Client: The target is arginine--tRNA ligase from an Anaerolineales bacterium, possibly just one domain.

Target sequence: MQYGHARIASIFRKAQEEGAALEGGDVSLLTHPSEITLVREMLRLREIVAHAAENLAPHYLTYYAQDLATAFHAFYRDCRVVSEDAALTAARLKLVKAAQITLANTLRLMGMSAPERM

Starting antibody Fv, numbered sequentially along each chain: VH: QVHLVQSGSELKKPGASVKVSCKASGYTSTLPYAKWVRQAPGQGLEWMGWIDAGAGQQAYAQGFTGRFVFSLDTSVDTAFLEISSLKTEDTGIYYCATLNPKSKPGKPNPSGVRLVWGRGTLVTVSS VL: QSVLTQPPSASGTPGQSVNISCSGSSSIIKDNLVYWYQQLPGTAPKLLIYRNKKRPSGVPDRFSGSKSDTSASLAISGLRSEDEADYYCATTDRNTDIELFGGGTKLTVL

Structure prediction before any mutation:
């Protein structure tokens, strides 16, 4: 959780320093196994939310957040986000942005479903 | 447009402390981030680390994890480097740098990569 | 000492070309972006090259960068007396996000 959040901040800070943009990013360039795994984990959020609601089991969101962070870590280990390849960089920055949004949505849902002490 | 104004030279004795300031001027938004670099006399450049107020994060290079403390006061757009228990080998020029305010995450930057650098602060530690 | 190794000095005469090398492991050079900085005497460093070979606006095209798996090179063509400076290569450690400078190369223009 904390690793994925910190890493994403560092990626965008680096992209900002490099003047790298995600505009025109072609997600069809994302063919690496770690990229595909991360995309699949992001797509699971809707199902996890429904499952947690049906079973009154908010801890499913916690497990999902850990799975998402693990997939992001593997992606970052295996793939260089900002590189000489401008097209691949834009595609990977788009993936990182989608992961950032998915993680933020997951954390927001965890706060809604498990409020701090009443 | 954006300038980093660093505090003036310091002459200190071993065992003292120093606090170097790095104030952003001409910024249209809050100073989010600062990097620090040391250059000892006749030596090369060393990245000391960075602080990011927006992300609530900071990191120190090996060799700078003890007596060196970064802070950033967003209310006055000023980054600080504090060095405690000064040693003679701490003598050097200390530079700060930050992100160009026209550089935005994920957006085109027509001017290219931009760090804005301070002019450096000389810290002399001598008995 | 430095994980990025540069020759301590280089020299040339006006109008010549000079190359300044920067060596390291594959995990430092191949896997990361390389930057070059110029430091004129008494001044802060100035970025010359980023993303291995790109120039910021205002940097003349006689400065160029190139990279292989374990080495990067800064080439300066049409050498001028104002190019007399210290030159540093740099990368970022992906695991720590701490940047690394090479040891620097003092360029003398004779």
């Amino acid at each position: 959780m904390q690793y994925g959040h910190a890493r994403i901040a560092s990626i965008f800070r680096k992209a900002q320093e490099e003047g790298a943009a995600l505009e025109g990013g072609d997600v069809s360039l994302l063919t690496h196994p770690s990229e595909i795994t991360l995309v699949r984990e992001m797509l699971r959020l809707r199902e996890i939310v429904a499952h947690a609601a049906e079973n009154l089991a908010p801890h499913y969101l916690t497990y999902y957040a850990q799975d998402l962070a693990t997939a992001f870590h593997a992606f970052y280990r295996d793939c260089r986000v900002v590189s000489e390849d401008a097209a691949l960089t834009a595609a990977r920055l788009k993936l990182v942005k989608a992961a950032q949004i998915t993680l933020a949505n997951t954390l927001r849902l965890m706060g809604m479903s498990a409020p701090e002490r009443m | 447009q954006v300038h980093l104004v660093q505090s003036g030279s310091e002459l200190k004795k071993p065992g003292a402390s120093v606090k170097v300031s790095c104030k952003a001027s001409g910024y249209t938004s809050t100073l989010p981030y600062a990097k620090w670099v040391r250059q000892a006399p006749g030596q090369g450049l060393e990245w000391m680390g960075w602080i990011d107020a927006g992300a609530g994060q900071q990191a120190y290079a090996q060799g700078f994890t003890g007596r060196f403390v970064f802070s950033l006061d967003t209310s006055v757009d000023t980054a600080f480097l504090e060095i405690s228990s000064l040693k003679t080998e701490d003598t050097g020029i200390y530079y700060c740098a930050t992100l160009n305010p026209k550089s935005k995450p994920g957006k085109p930057n027509p001017s290219g990569v931009r760090l804005v650098w301070g002019r450096g602060t000389l810290v002399t530690v001598s008995s | 000492q430095s994980v990025l190794t540069q020759p301590p000095s280089a020299s040339g005469t006006p109008g010549q070309s000079v190359n300044i090398s920067c060596s390291g492991s594959s995990s430092i050079i191949k896997d990361n972006l390389v930057y070059w900085y110029q430091q004129l005497p008494g001044t802060a460093p100035k970025l010359l090259i980023y993303r291995n070979k790109k120039r910021p606006s205002g940097v003349p095209d006689r400065f160029s960068g190139s990279k292989s798996d374990t080495s990067a090179s800064l080439a300066i063509s049409g050498l001028r007396s104002e190019d007399e400076a210290d030159y540093y290569c740099a990368t970022t450690d992906r695991n720590t996000d701490i940047e690394l400078f090479g040891g620097g190369t003092k360029l003398t223009v004779l």

Consultant: Every structure and binding verdict here comes from computation rather than experiment.

Client: The first step is VH V113P in CDR-H3, where the valine rests against the target's E17 and E18. How does it fare?

Consultant: The calculation favors it, so it becomes the running best. Proline only grazes target E17, E18 and G19, so contacts don't explain the gain; it may stiffen the loop.

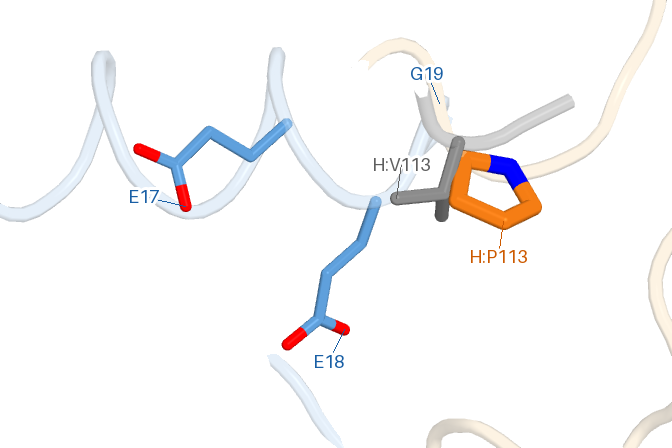
VH V113P beside target E17, E18 and G19, with the old side chain gray, the new orange and the target blue. Only one of the repeated predictions is pictured each time, with dashes for its possible hydrogen bonds; the description keeps to bonds found in a majority of the models.

Client: What about VH L115A, replacing a CDR-H3 leucine that lies against target E17?

Consultant: That is expected to be a much weaker binder. Alanine hardly reaches E17, and VL R51 loses its salt bridge to target E18. Leucine's bulk probably supports this patch.

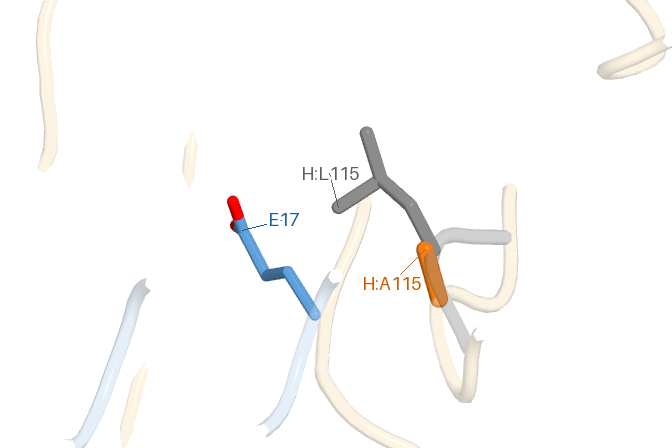
VH L115A with target E17.

Client: Next come VH P108G, VL K30R and VL E99D. The first two have no steady target contact, while VL E99 sits near the like-charged target E17.

Consultant: Together they are computed to be favorable and join the running best. VH G108 makes a backbone hydrogen bond with target E23, VL D99 pairs with target K14, and VH P105 settles onto the target's G19 to A21 loop. VL R30 stays uninvolved. Loop flexibility and better charge placement may both help, but neither is isolated.

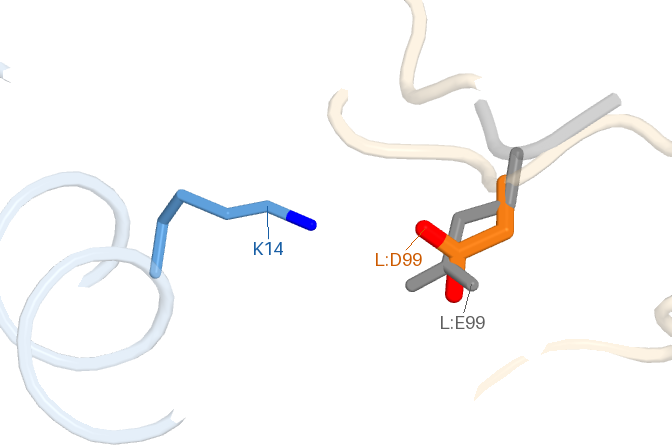
VL E99D with target K14.

Client: And VL N52G in CDR-L2? The asparagine touches and hydrogen-bonds to target E84.

Consultant: It is disfavored by the calculation. Glycine barely meets E84, and although VL K67 takes over a salt bridge to it from VL K53, that apparently cannot make up for the missing amide.

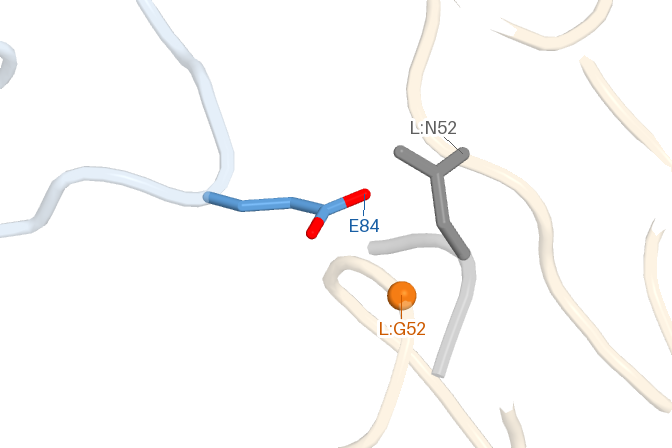
VL N52G with target E84.

Client: Suppose we combine VH R114S, VL I29F and VL R94H. VH R114 bonds backbone to backbone with target E17 and covers G19. VL I29 has no steady contact. VL R94 bonds to target R7, Y76 and C79 and leans on Y76 and R80.

Consultant: A weaker binder is expected. Histidine still engages Y76 and R80 but loses R7 and C79, serine only brushes E17, and phenylalanine finds no partner. Losing either arginine's reach could be responsible.

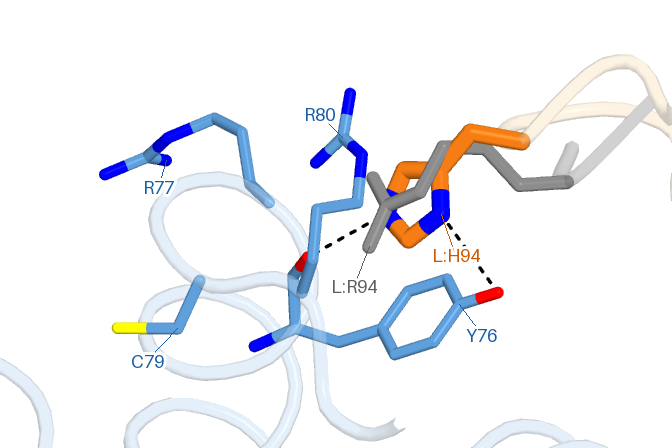
VL R94H with target Y76, R77, C79 and R80.

Client: How about VH G106Y, VH R114Y and VL R51Y? The glycine skims target A21, VH R114 holds target E17 and G19, and VL R51 forms a salt bridge with target E18.

Consultant: The calculation strongly disfavors the set. No reliable binding arrangement emerges, so new contacts cannot be read. Crowding and lost positive charge near the target's glutamates are plausible causes.

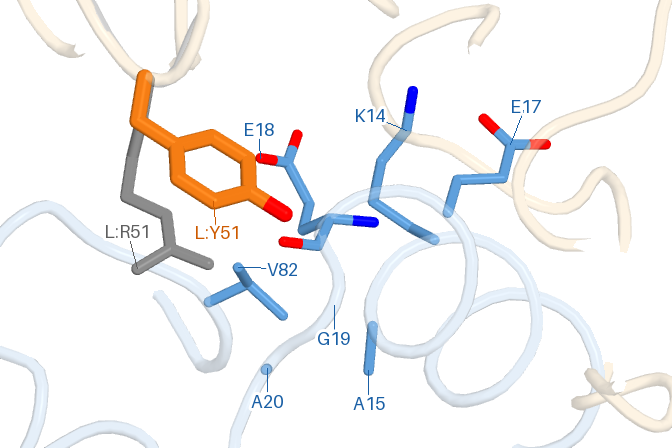
VL R51Y, laid onto the earlier design's pose, with target K14, A15, E17, E18, G19, A20 and V82.

Client: Take VH G54D, G108P and L115A. G54 in CDR-H2 has no steady contact, G108 bonds to target E23, and L115 rests on target E17.

Consultant: These are computed to be highly unfavorable. None of the new residues holds the target, and VH P105 leaves target G19 and A20. Proline lacks a backbone NH to donate, though L115A, already costly alone, could account for the drop.

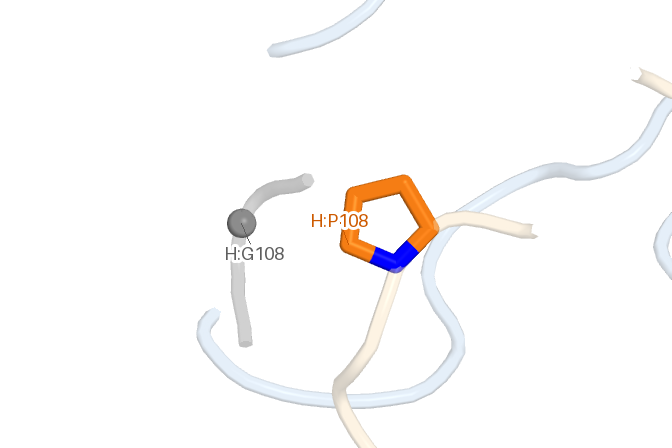
VH G108P, with the old binder laid onto the new pose and no target residue close enough to draw.

Client: What of VH Q57L, VH L115W and VL D97K? The glutamine contacts target A6 and R13, the leucine target E17, and the aspartate target R7 and S10.

Consultant: Expect a far weaker binder, with no dependable placement on the target. Lysine would put a positive charge by R7, tryptophan may be too large, and leucine cannot keep glutamine's hydrogen bond to R13. Their effects cannot be separated.

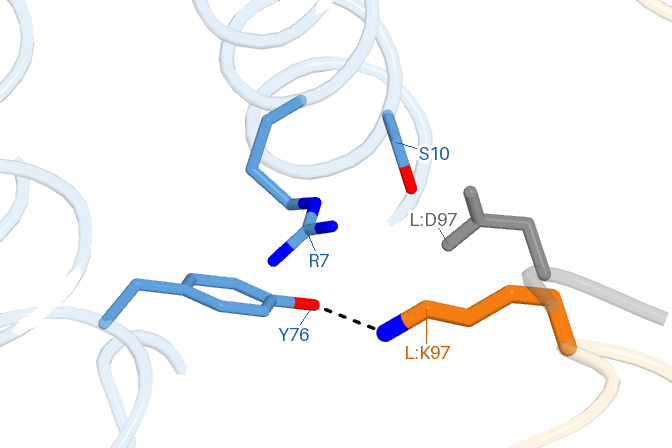
VL D97K with target R7, S10 and Y76.

Client: And VL R94D alone? That CDR-L3 arginine bonds to target R7, Y76 and C79, but lies close to the positive target R80.

Consultant: This replacement is computed to be unfavorable. Aspartate gains salt bridges with target K14 and R80 but gives up Y76 and C79, while VL N95 and D97 lose R7. Arginine's packing and backbone bonds seem to outweigh charge matching.

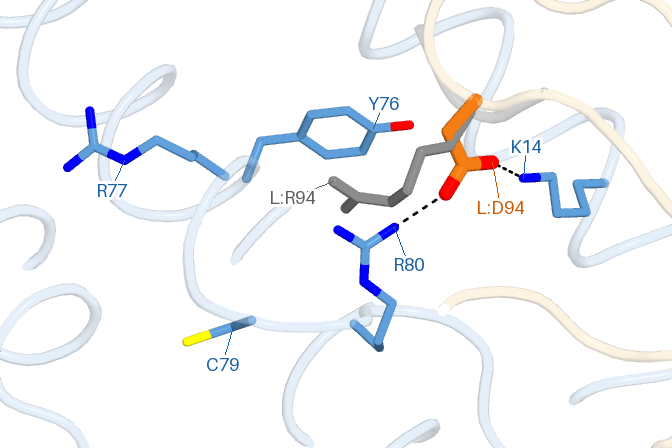
VL R94D with target K14, Y76, R77, C79 and R80.

Client: Consider VH L99F, VH G112L and VL R51Y. The CDR-H3 leucine lies on target Q16 and E17, the glycine grazes target E18 and G19, and the arginine pairs with E18.

Consultant: The trio is heavily disfavored by the calculation. Phenylalanine adds target R13 and VH L112 adds little, while CDR-H3 lets go of target E23. Tyrosine bonds to E18's backbone but cannot form the salt bridge, which may be part of the cost.

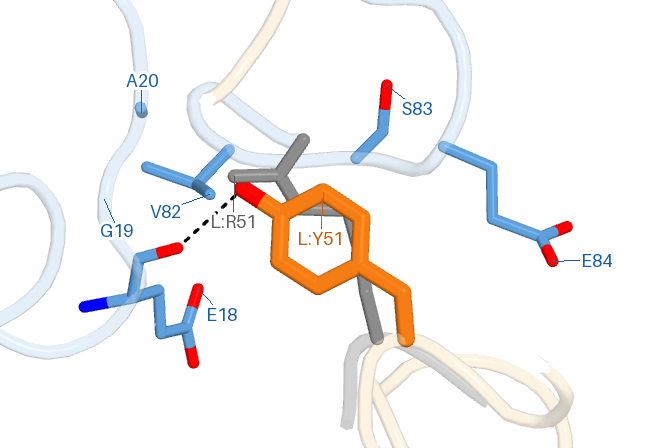
VL R51Y with target E18, G19, A20, V82, S83 and E84.

Client: What does VH G56D do? This CDR-H2 glycine has no steady target contact.

Consultant: The calculation is essentially indifferent, and the running best stays. Aspartate finds no lasting partner either.

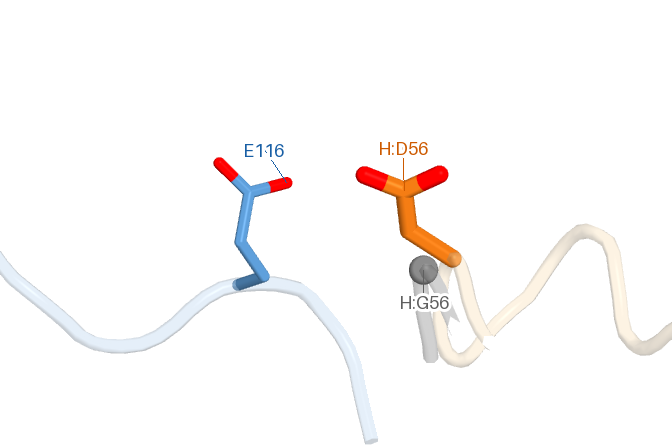
VH G56D with target E116.

Client: Now VH P110M, VH G112E and VL T92N. The proline skims target G19 and A21, the glycine skims target E18 and G19, and the CDR-L3 threonine hydrogen-bonds to target K14.

Consultant: This is expected to be a stronger binder and becomes the running best. Methionine nestles against target A20, A86 and T89, while VH N109 and S111 bond to the target's backbone at A21 and G19. Asparagine keeps the K14 bond, and glutamate remains peripheral. Methionine's nonpolar reach is an appealing explanation, but it is not tested alone.

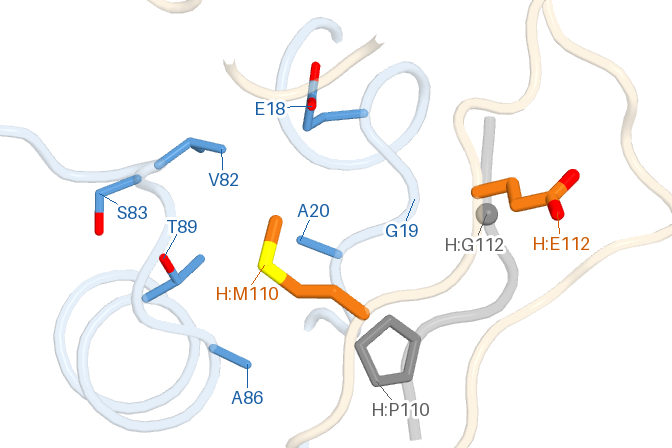
VH P110M and G112E with target E18, G19, A20, V82, S83, A86 and T89.

Client: How do VL L33A, Y50I and R51K fare? The CDR-L1 leucine covers target E18, V82 and S83, the framework tyrosine grazes E18, and the arginine grips E18 and touches target E84.

Consultant: They are computed to be very unfavorable. The binder shifts, alanine scarcely reaches E18, isoleucine loses touch, and lysine meets E18 without a salt bridge. Smaller side chains probably leave this patch underfilled.

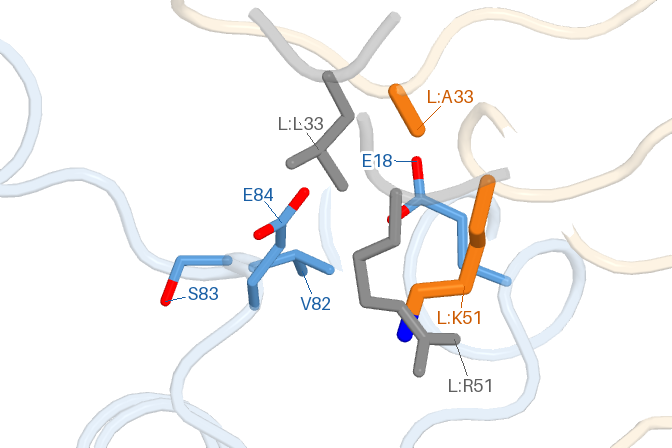
VL R51K and L33A with target E18, V82, S83 and E84.

Client: And VH A55S, where the CDR-H2 alanine just brushes target A9?

Consultant: Predicted binding is about unchanged, so it is not kept. Serine's contact with A9 is equally marginal.

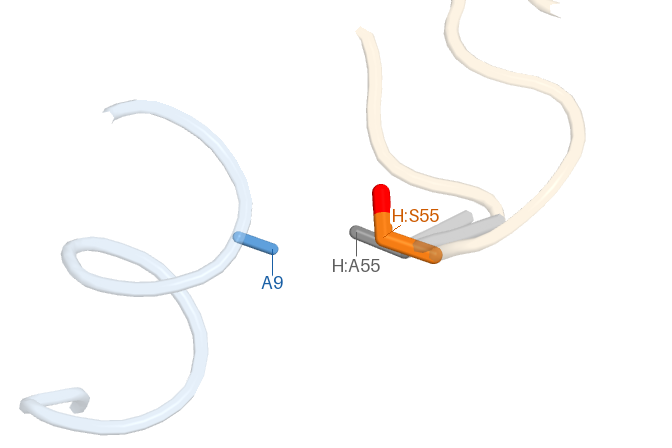
VH A55S with target A9.

Client: Which design is best overall?

Consultant: The one carrying VH P108G, P110M, G112E and V113P with VL K30R, T92N and E99D. It is expected to be a much stronger binder than the start, with a confidently modelled interface.

Its sequence: VH: QVHLVQSGSELKKPGASVKVSCKASGYTSTLPYAKWVRQAPGQGLEWMGWIDAGAGQQAYAQGFTGRFVFSLDTSVDTAFLEISSLKTEDTGIYYCATLNPKSKPGKGNMSEPRLVWGRGTLVTVSS VL: QSVLTQPPSASGTPGQSVNISCSGSSSIIRDNLVYWYQQLPGTAPKLLIYRNKKRPSGVPDRFSGSKSDTSASLAISGLRSEDEADYYCATNDRNTDIDLFGGGTKLTVL

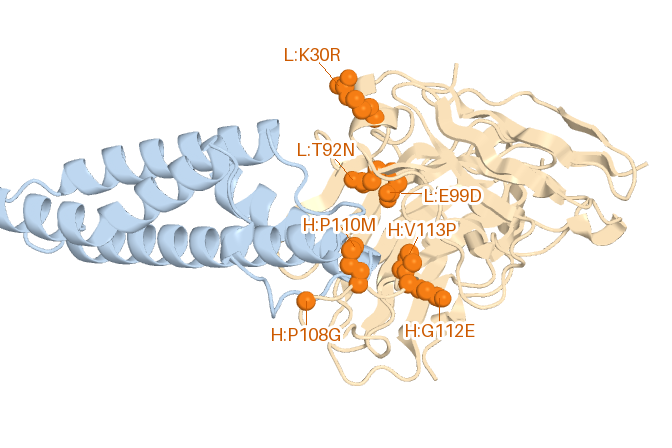
The final complex, with the target pale blue, the binder pale orange and the changed side chains as orange spheres.

Client: So what does this target want?

Consultant: The predictions favor complementary charges along its helix: VH D52 for target R13, VL D97 for K14, VH K35 for E17 and VL R51 for E18. They also favor a CDR-H3 backbone that bonds along target G19 to E23, with nonpolar VH M110 reaching target A20, A86 and T89.

Single replacements give the clearest support: proline at VH 113, leucine's bulk at VH 115, an amide at VL 52 for target E84, and arginine at VL 94 for target Y76 and C79. Avoid shortening those last three, even to match a charge. Combinations that replace VL R51, trim VL L33, enlarge VH L115 or reverse the charge of VL D97 are also disfavored, though individual blame is uncertain.